User: The target is a YdhG-like domain-containing protein.

Target sequence: MEVDDYISSYPGEIQEILQEVRRRIHEAVPGAGEKTSYRIPTFTLDGKYFVYMAAWKKHLSVYPVPAGMEQELAPYLAAKGTLRFMFDKPIPYELIAEVAKRLAGNRR

Starting minibinder: SKKKKEEALEKIAEKVADVVLEENPDYSGNMDEIVAGYKKLGIDLDDPASIKENVKKLGLVEEDEELDESEILEYRMELLMYAREAALEKKAAQ

Predicted complex (target, then binder):
């Protein structure tokens, strides 16, 4: 399953959210690639996975949680290693992009 | 209860982390190694039927609860993340 196929399987409003997150991650991490891994979208740098995103019934999840952003991420912490963003609330795209940037940098 | 669910997730995650670190002493966060760790304990995260059976056995859901594919995949991510975090924490404590 490709990331495009994953996104197209959702309703239009969720597709728009997923495409914007995808776009922001590529902007924040130049050179990032994409795959699906364990049947959810993942982003890669130099062949290594650094961030996952998935749409669930009522929310978007982003995995894992980077160190060093505890105060900014506190409202979105859910299960261990999990950031949760409800679809019926504003999605903080800039924060998600910063998460991806931090995870890509910590990969080094 | 949610507290009881958290404890069940932490319990299985600790067992998986032990297996993962025994086989990968330099573990650095790779999800494939977590999947392999679960499989050694008889939990196949690539098989939705195995996930459904084990989330019930572990007490994460009621025995009579129906789970659709999306819910099964979300539980898979919880299982993966709890074990990954446990393995990283255990490695850091060495």
């Amino acid at each position: 399953m490709e990331v495009d196929d994953y996104i197209s399987s959702y309703p239009g409003e969720i597709q728009e959210i997923l495409q914007e997150v995808r776009r922001r991650i590529h902007e924040a991490v130049p050179g990032a690639g994409e795959k699906t891994s364990y049947r959810i979208p993942t982003f890669t740098l130099d062949g290594k996975y650094f961030v996952y995103m998935a749409a669930w019934k009522k929310h978007l999840s982003v995995y894992p949680v980077p160190a060093g952003m505890e105060q900014e991420l506190a409202p979105y912490l859910a299960a261990k290693g999990t950031l949760r963003f409800m679809f019926d609330k504003p999605i903080p795209y800039e924060l998600i992009a910063e998460v991806a940037k931090r995870l890509a940098g910590n990969r080094r | 209860s949610k507290k009881k669910k958290e404890e069940a997730l932490e319990k299985i995650a600790e067992k998986v982390a032990d297996v993962v670190l025994e086989e990968n002493p330099d573990y650095s966060g790779n999800m494939d190694e977590i999947v392999a760790g679960y499989k050694k304990l008889g939990i196949d995260l690539d098989d939705p039927a195995s996930i459904k059976e084990n989330v019930k056995k572990l007490g994460l859901v009621e025995e009579d609860e129906e789970l659709d594919e999306s819910e099964i995949l979300e539980y898979r991510m919880e299982l993966l993340m709890y074990a990954r975090e446990a393995a990283l924490e255990k490695k850091a404590a060495q």

Expert: All structures and outcomes here are computed predictions, untested by experiment.

User: What does the first step, Asn30Asp + Met31Leu, do to the binder?

Expert: It comes out ahead in the prediction and becomes the incumbent. In a binder loop, Asn30 has no lasting partner, whereas Asp30 forms a salt bridge with target Arg107. On helix 2, Leu31 keeps methionine's contact with target Tyr52 and adds Tyr38. Either charge pairing or fuller aromatic packing could explain the gain.

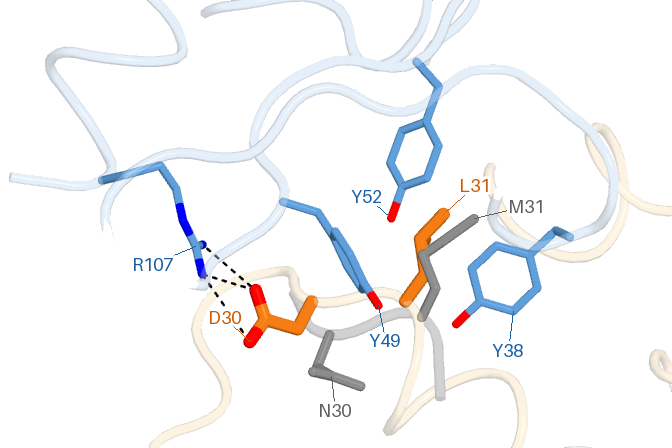
Met31Leu and Asn30Asp, with old side chains in gray, new ones in orange, and target Tyr38, Tyr49, Tyr52 and Arg107 in blue. Dashes in these pictures mark polar contacts in a single prediction; some don't hold up in repeat predictions, and the text doesn't count them.

User: What about Glu10Lys + Glu74Ser?

Expert: Predicted affinity is far lower. Lys10, on helix 1, forfeits a salt bridge to target Lys80. Glu74, on helix 4, rests against target Trp56, hydrogen-bonds to His59 and pairs with target Arg84; serine merely grazes Trp56. The binder also shifts, plausibly because two acidic anchors are gone.

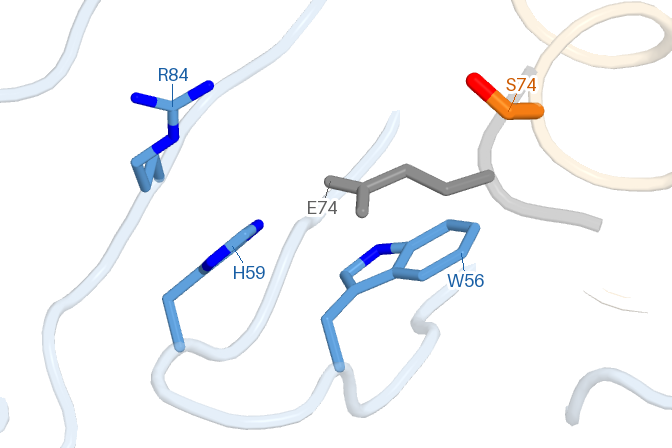
Glu74Ser beside target Trp56, His59 and Arg84.

User: How does Met77Tyr + Met81Gln + Arg84Met fare?

Expert: The calculation strongly disfavors it. In the incumbent, these helix 4 residues cover target Ile40, Tyr63, Pro64 and Gly81. The variant cannot be placed reliably, so its contacts are unknown. A rigid ring and a polar amide may suit this largely nonpolar patch less than flexible methionines.

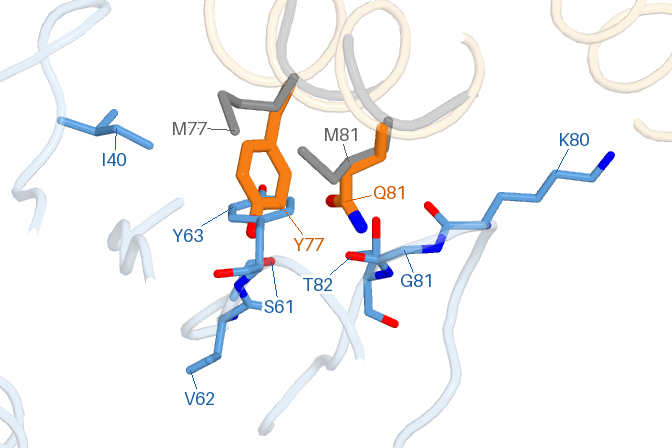
Met77Tyr and Met81Gln overlaid on the earlier design's pose, near target Ile40, Tyr63 and Gly81.

User: And Gly29Asp + Pro48Leu + Leu73Met?

Expert: This step is predicted to strengthen binding, and all three mutations join the incumbent. Loop residue Gly29 has no stable partner, but Asp29 lies against target Tyr49 and Arg107, hydrogen-bonding to the tyrosine and making a backbone hydrogen bond with the arginine. Leu48, on helix 3, just brushes target Arg39, while Met73 retains leucine's contacts with target Arg39 and Trp56. Binder Leu31 also gains target Tyr49, and Leu80 gains target Tyr38. Asp29 seems the likeliest contributor, though it is not tested alone.

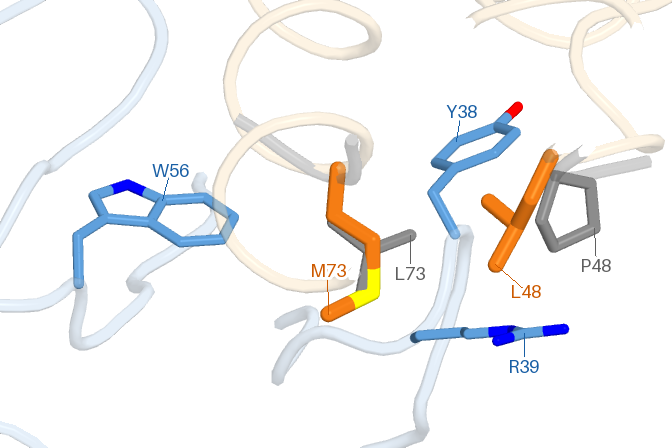
Leu73Met and Pro48Leu with target Tyr38, Arg39 and Trp56.

User: What happens with Met77Leu + Glu78Val + Leu80Arg?

Expert: It falls far behind in the prediction. In the incumbent, Met77 sits against target Ile40 and Tyr63, Glu78 skims Ala79, and Leu80 meets Tyr38. No trustworthy arrangement emerges for the variant. Branching at 77 or a charge at 80 might disrupt this face of helix 4.

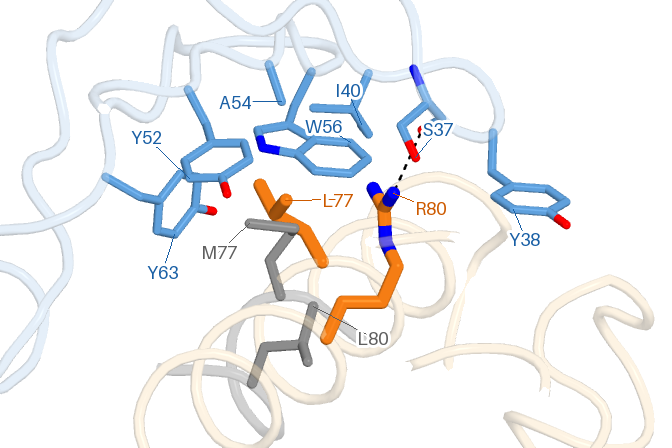
Met77Leu and Leu80Arg with target Tyr38, Ile40 and Tyr63.

User: How about Leu31Phe + Met81Phe?

Expert: Binding is predicted to weaken greatly. Phe31 keeps target Tyr38 and Tyr52 but loses Tyr49; Phe81 keeps target Tyr63 and Pro64 and trades Gly81 for Tyr52. Binder Asp29 loses its hydrogen bonds, and binder Arg84 approaches the similarly charged target Arg107. The larger rings may push the neighboring polar groups out of position.

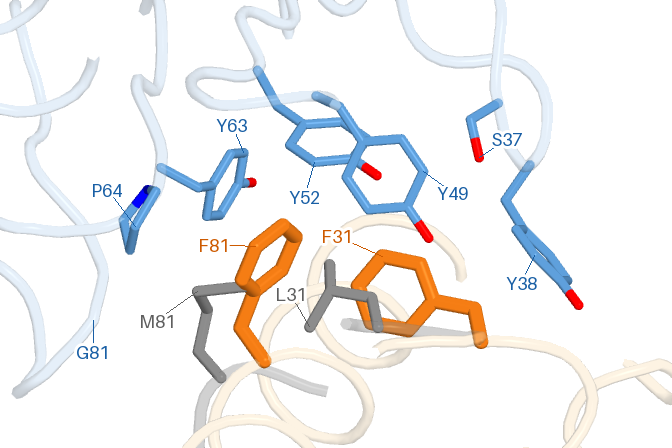
Met81Phe and Leu31Phe among target Tyr38, Tyr49, Tyr52 and Tyr63.

User: What does Glu6Asp + Leu80Glu + Arg84Lys give?

Expert: A much lower predicted affinity. Beforehand, Glu6 grazes target Lys80, Leu80 leans on target Tyr38, and binder Arg84 hydrogen-bonds to target Tyr49 while resting on Pro64. The variant's placement is too uncertain to read. As with Leu80Arg, putting a charge at a nonpolar contact is one possible cost.

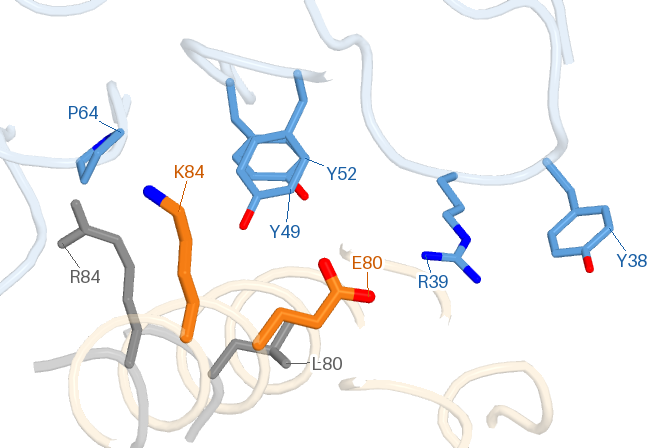
Arg84Lys and Leu80Glu near target Tyr38, Tyr49 and Pro64.

User: And Asp29Met + Glu69Asp + Glu85Lys?

Expert: It is heavily disfavored by the calculation. Met29 gives up aspartate's hydrogen bonds and only brushes target Arg107. On helix 4, Asp69 loses a faint contact with target Arg39, and Lys85 leaves target Lys80. Removing acids beside basic target residues probably hurts, and Lys85 may add repulsion.

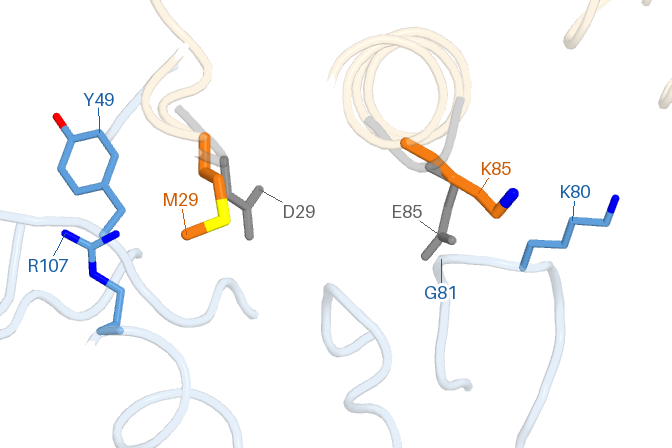
Asp29Met and Glu85Lys with target Tyr49, Lys80 and Arg107.

User: What comes of Glu71Arg + Arg76Met?

Expert: Predicted affinity is about level, so the incumbent stays. Arg71 loses the salt bridge to target Lys57. Met76 still lies against target Tyr38, without arginine's hydrogen bond to that residue's backbone, but also without a positive charge near target Arg39. These losses and that relief may cancel.

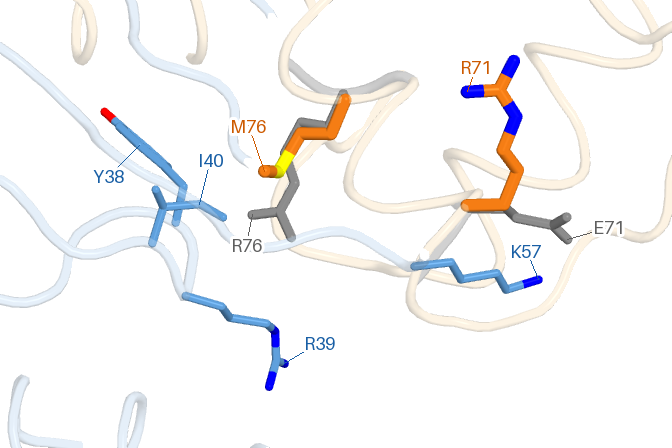
Arg76Met and Glu71Arg beside target Tyr38, Arg39 and Lys57.

User: How does Glu69Gln + Glu74Asp compare?

Expert: It comes out far behind in the prediction. Gln69 sheds only a marginal contact with target Arg39. Asp74 still meets target Trp56 but misses His59 and Arg84, and binder Asp68 loses its salt bridge to target Lys57. Aspartate preserves the charge, which suggests that glutamate's extra reach matters.

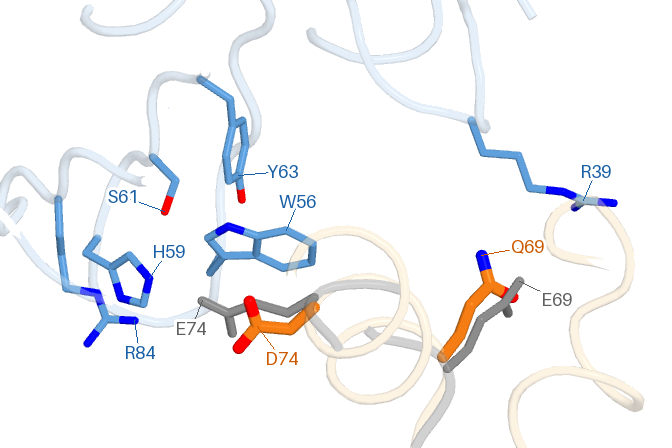
Glu74Asp and Glu69Gln with target Arg39, Trp56, His59 and Arg84.

User: What about Asp29Gln + Arg84Glu?

Expert: This step is predicted to weaken binding. Gln29 makes only glancing contacts with target Tyr49, Pro64 and Arg107. Glu84 retains a hydrogen bond to target Tyr49 but leaves Pro64. The longer, neutral glutamine may fit the loop's site less well than aspartate.

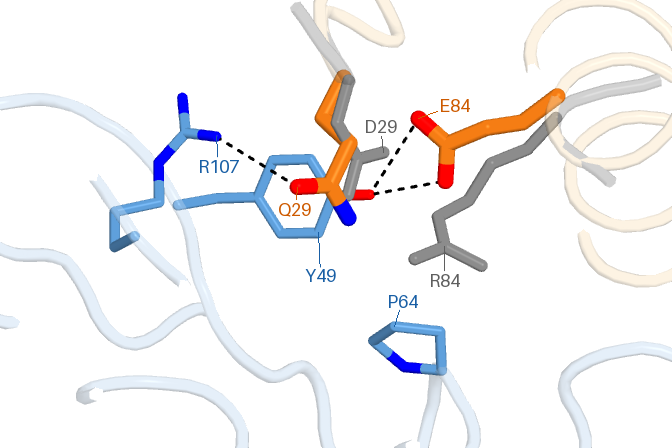
Asp29Gln and Arg84Glu near target Tyr49, Pro64 and Arg107.

User: And Leu67Glu + Tyr75Val?

Expert: The calculation disfavors it. Neither loop position 67 nor helix 4 position 75 consistently touches the target, before or after. Binder Asp29 loses its hydrogen bond to target Tyr49, and Leu31 its contact with that ring, but direct contacts at the mutated sites do not explain the result.

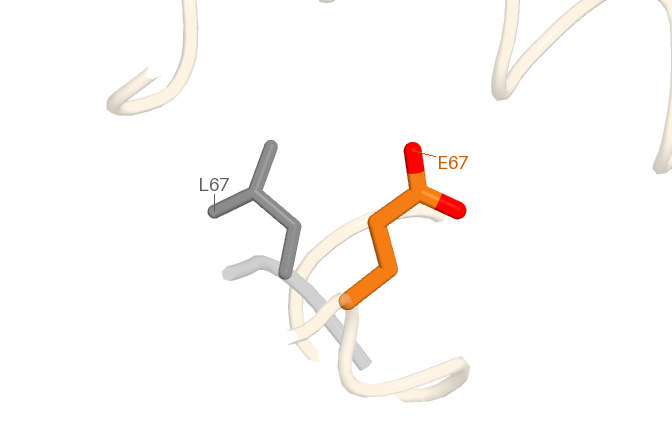
Leu67Glu, with no target residue close enough to draw.

User: What does Leu31Ala + Glu71Gln do?

Expert: Predicted affinity drops sharply. Ala31 loses target Tyr38 and scarcely reaches Tyr49 and Tyr52, while Gln71 cannot keep the salt bridge to target Lys57. That bridge also disappears in Glu71Arg + Arg76Met at no net cost, so the shrunken side chain at 31 is the stronger suspect.

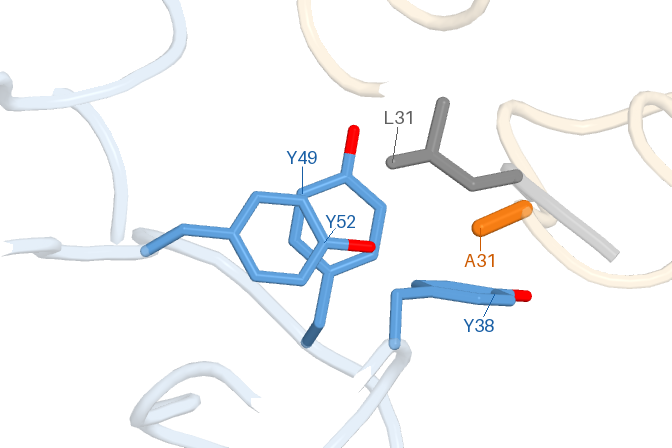
Leu31Ala facing target Tyr38, Tyr49 and Tyr52.

User: How does Asp29Ser + Leu48Phe + Arg84Gln turn out?

Expert: It trails the incumbent by a wide margin in the prediction. Ser29 keeps just a light touch on target Arg107. Gln84 loses the hydrogen bond to target Tyr49 and most of the contact with Pro64. Phe48 sits more fully against target Arg39 than leucine does, apparently without making up for those losses.

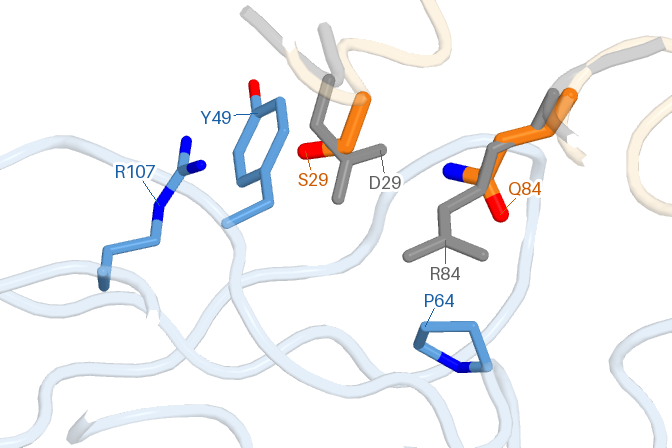
Asp29Ser and Arg84Gln with target Tyr49, Pro64 and Arg107.

User: What happens with Leu31Lys + Glu71Phe + Glu74Gln?

Expert: Binding is predicted to be much weaker. The variant has no dependable placement, so any explanation is inference. Lysine brings charge to a position nestled among target tyrosines, and the other mutations remove the acids that pair with target Lys57 and Arg84.

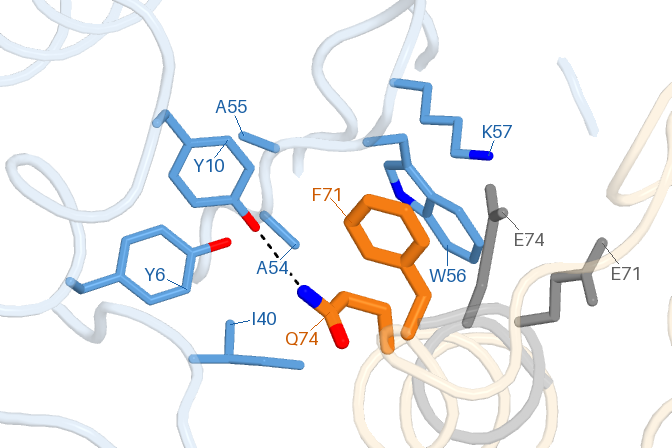
Glu74Gln and Glu71Phe with target Ile40, Trp56 and Lys57.

User: And Glu33Asp + Leu48Pro + Ser70Asp?

Expert: It comes out behind in the prediction. Position 33, on helix 2, stays off the target, and either residue at 48 skims target Arg39. Ser70 grazes target Trp56 and Lys57, whereas Asp70 settles against Trp56. Elsewhere, binder Arg84 loses its hydrogen bond to target Tyr49. These small changes reveal no clear cause.

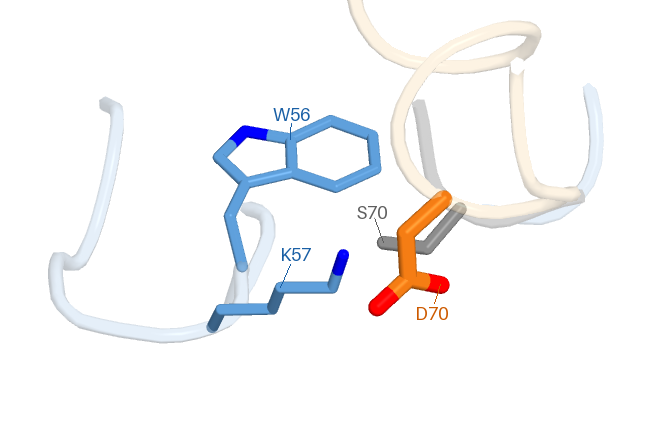
Ser70Asp beside target Trp56 and Lys57.

User: How about Glu10Asp + Asp29Gly + Ser70Asp?

Expert: Predicted affinity is lower. Asp10 keeps the salt bridge to target Lys80 but loses the accompanying packing, and Asp70, like serine, only brushes target Trp56 and Lys57. Gly29 lets go of target Tyr49 and Arg107, and binder Leu31 and Arg84 lose their Tyr49 contacts too. This fits the idea that Asp29 steadies that region.

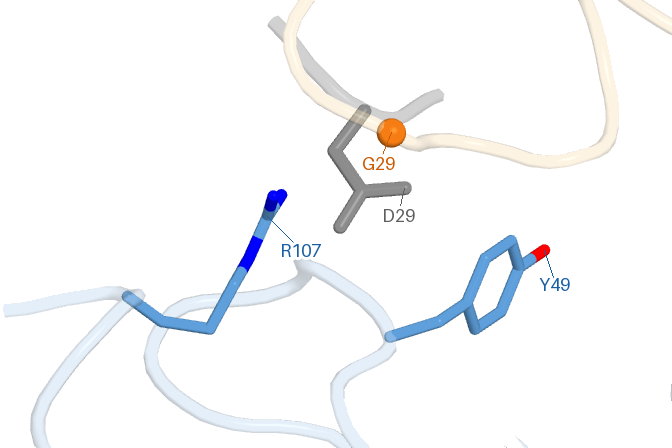
Asp29Gly near target Tyr49 and Arg107.

User: What does Leu48Lys + Glu74Ser + Arg76Trp give?

Expert: It is strongly disfavored by the calculation. Lys48 leaves target Arg39, and Ser74 retains target Trp56 without the bonds to His59 and Arg84. Trp76 spreads across target Tyr38, Ile40 and Tyr52 but lacks arginine's hydrogen bond, and the binder shifts. Added aromatic contact does not appear to replace the lost polar anchors.

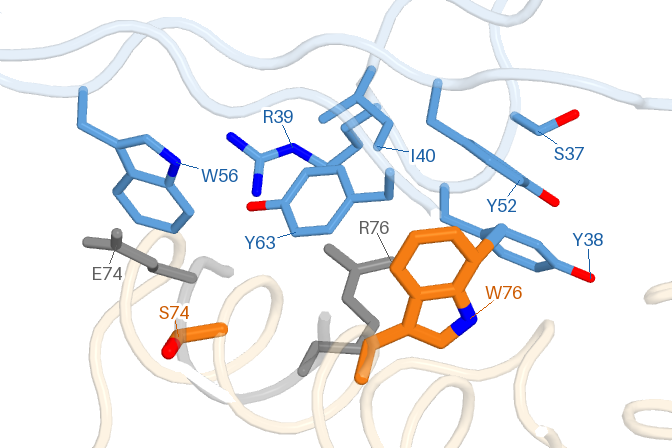
Arg76Trp and Glu74Ser among target Tyr38, Ile40, Tyr52 and Trp56.

User: Which design is best overall?

Expert: The incumbent from the fourth step, carrying Gly29Asp + Asn30Asp + Met31Leu + Pro48Leu + Leu73Met. It comes out far ahead of the start in the prediction, with a confidently modelled interface.

Final sequence: SKKKKEEALEKIAEKVADVVLEENPDYSDDLDEIVAGYKKLGIDLDDLASIKENVKKLGLVEEDEELDESEIMEYRMELLMYAREAALEKKAAQ

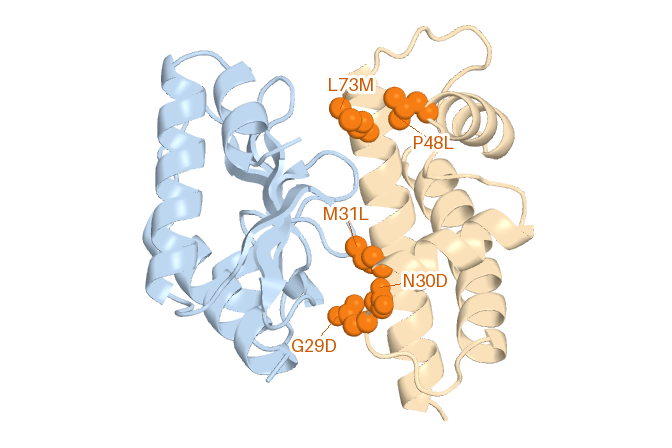
The whole final complex, with the target pale blue, the binder pale orange, and side chains that differ from the start as orange spheres.

User: What does this target want from a binder?

Expert: The predictions favor a nonpolar center bordered by acids, though every step combines mutations, so individual roles are inferred.

In the center, they favor leucine at binder position 31, between target Tyr38, Tyr49 and Tyr52. Binder Val35 and Leu80 also meet Tyr38, while flexible Met77 and Met81 cover target Ile40, Tyr63 and Pro64.

Around it, they favor full-length Glu74 to reach target His59 and Arg84, and compact Asp29 beside target Tyr49 and Arg107. Binder Glu10 and Glu85 face target Lys80, and binder Arg84 spans target Tyr49 and Pro64. Binder positions 71 and 76 look more tolerant, at least when changed together.

The calculation argues against shortening or neutralizing Glu74, replacing Asp29, putting a tiny, aromatic or charged residue at 31, charging position 80, exchanging the methionines at 77 and 81, and placing lysines opposite target Lys80.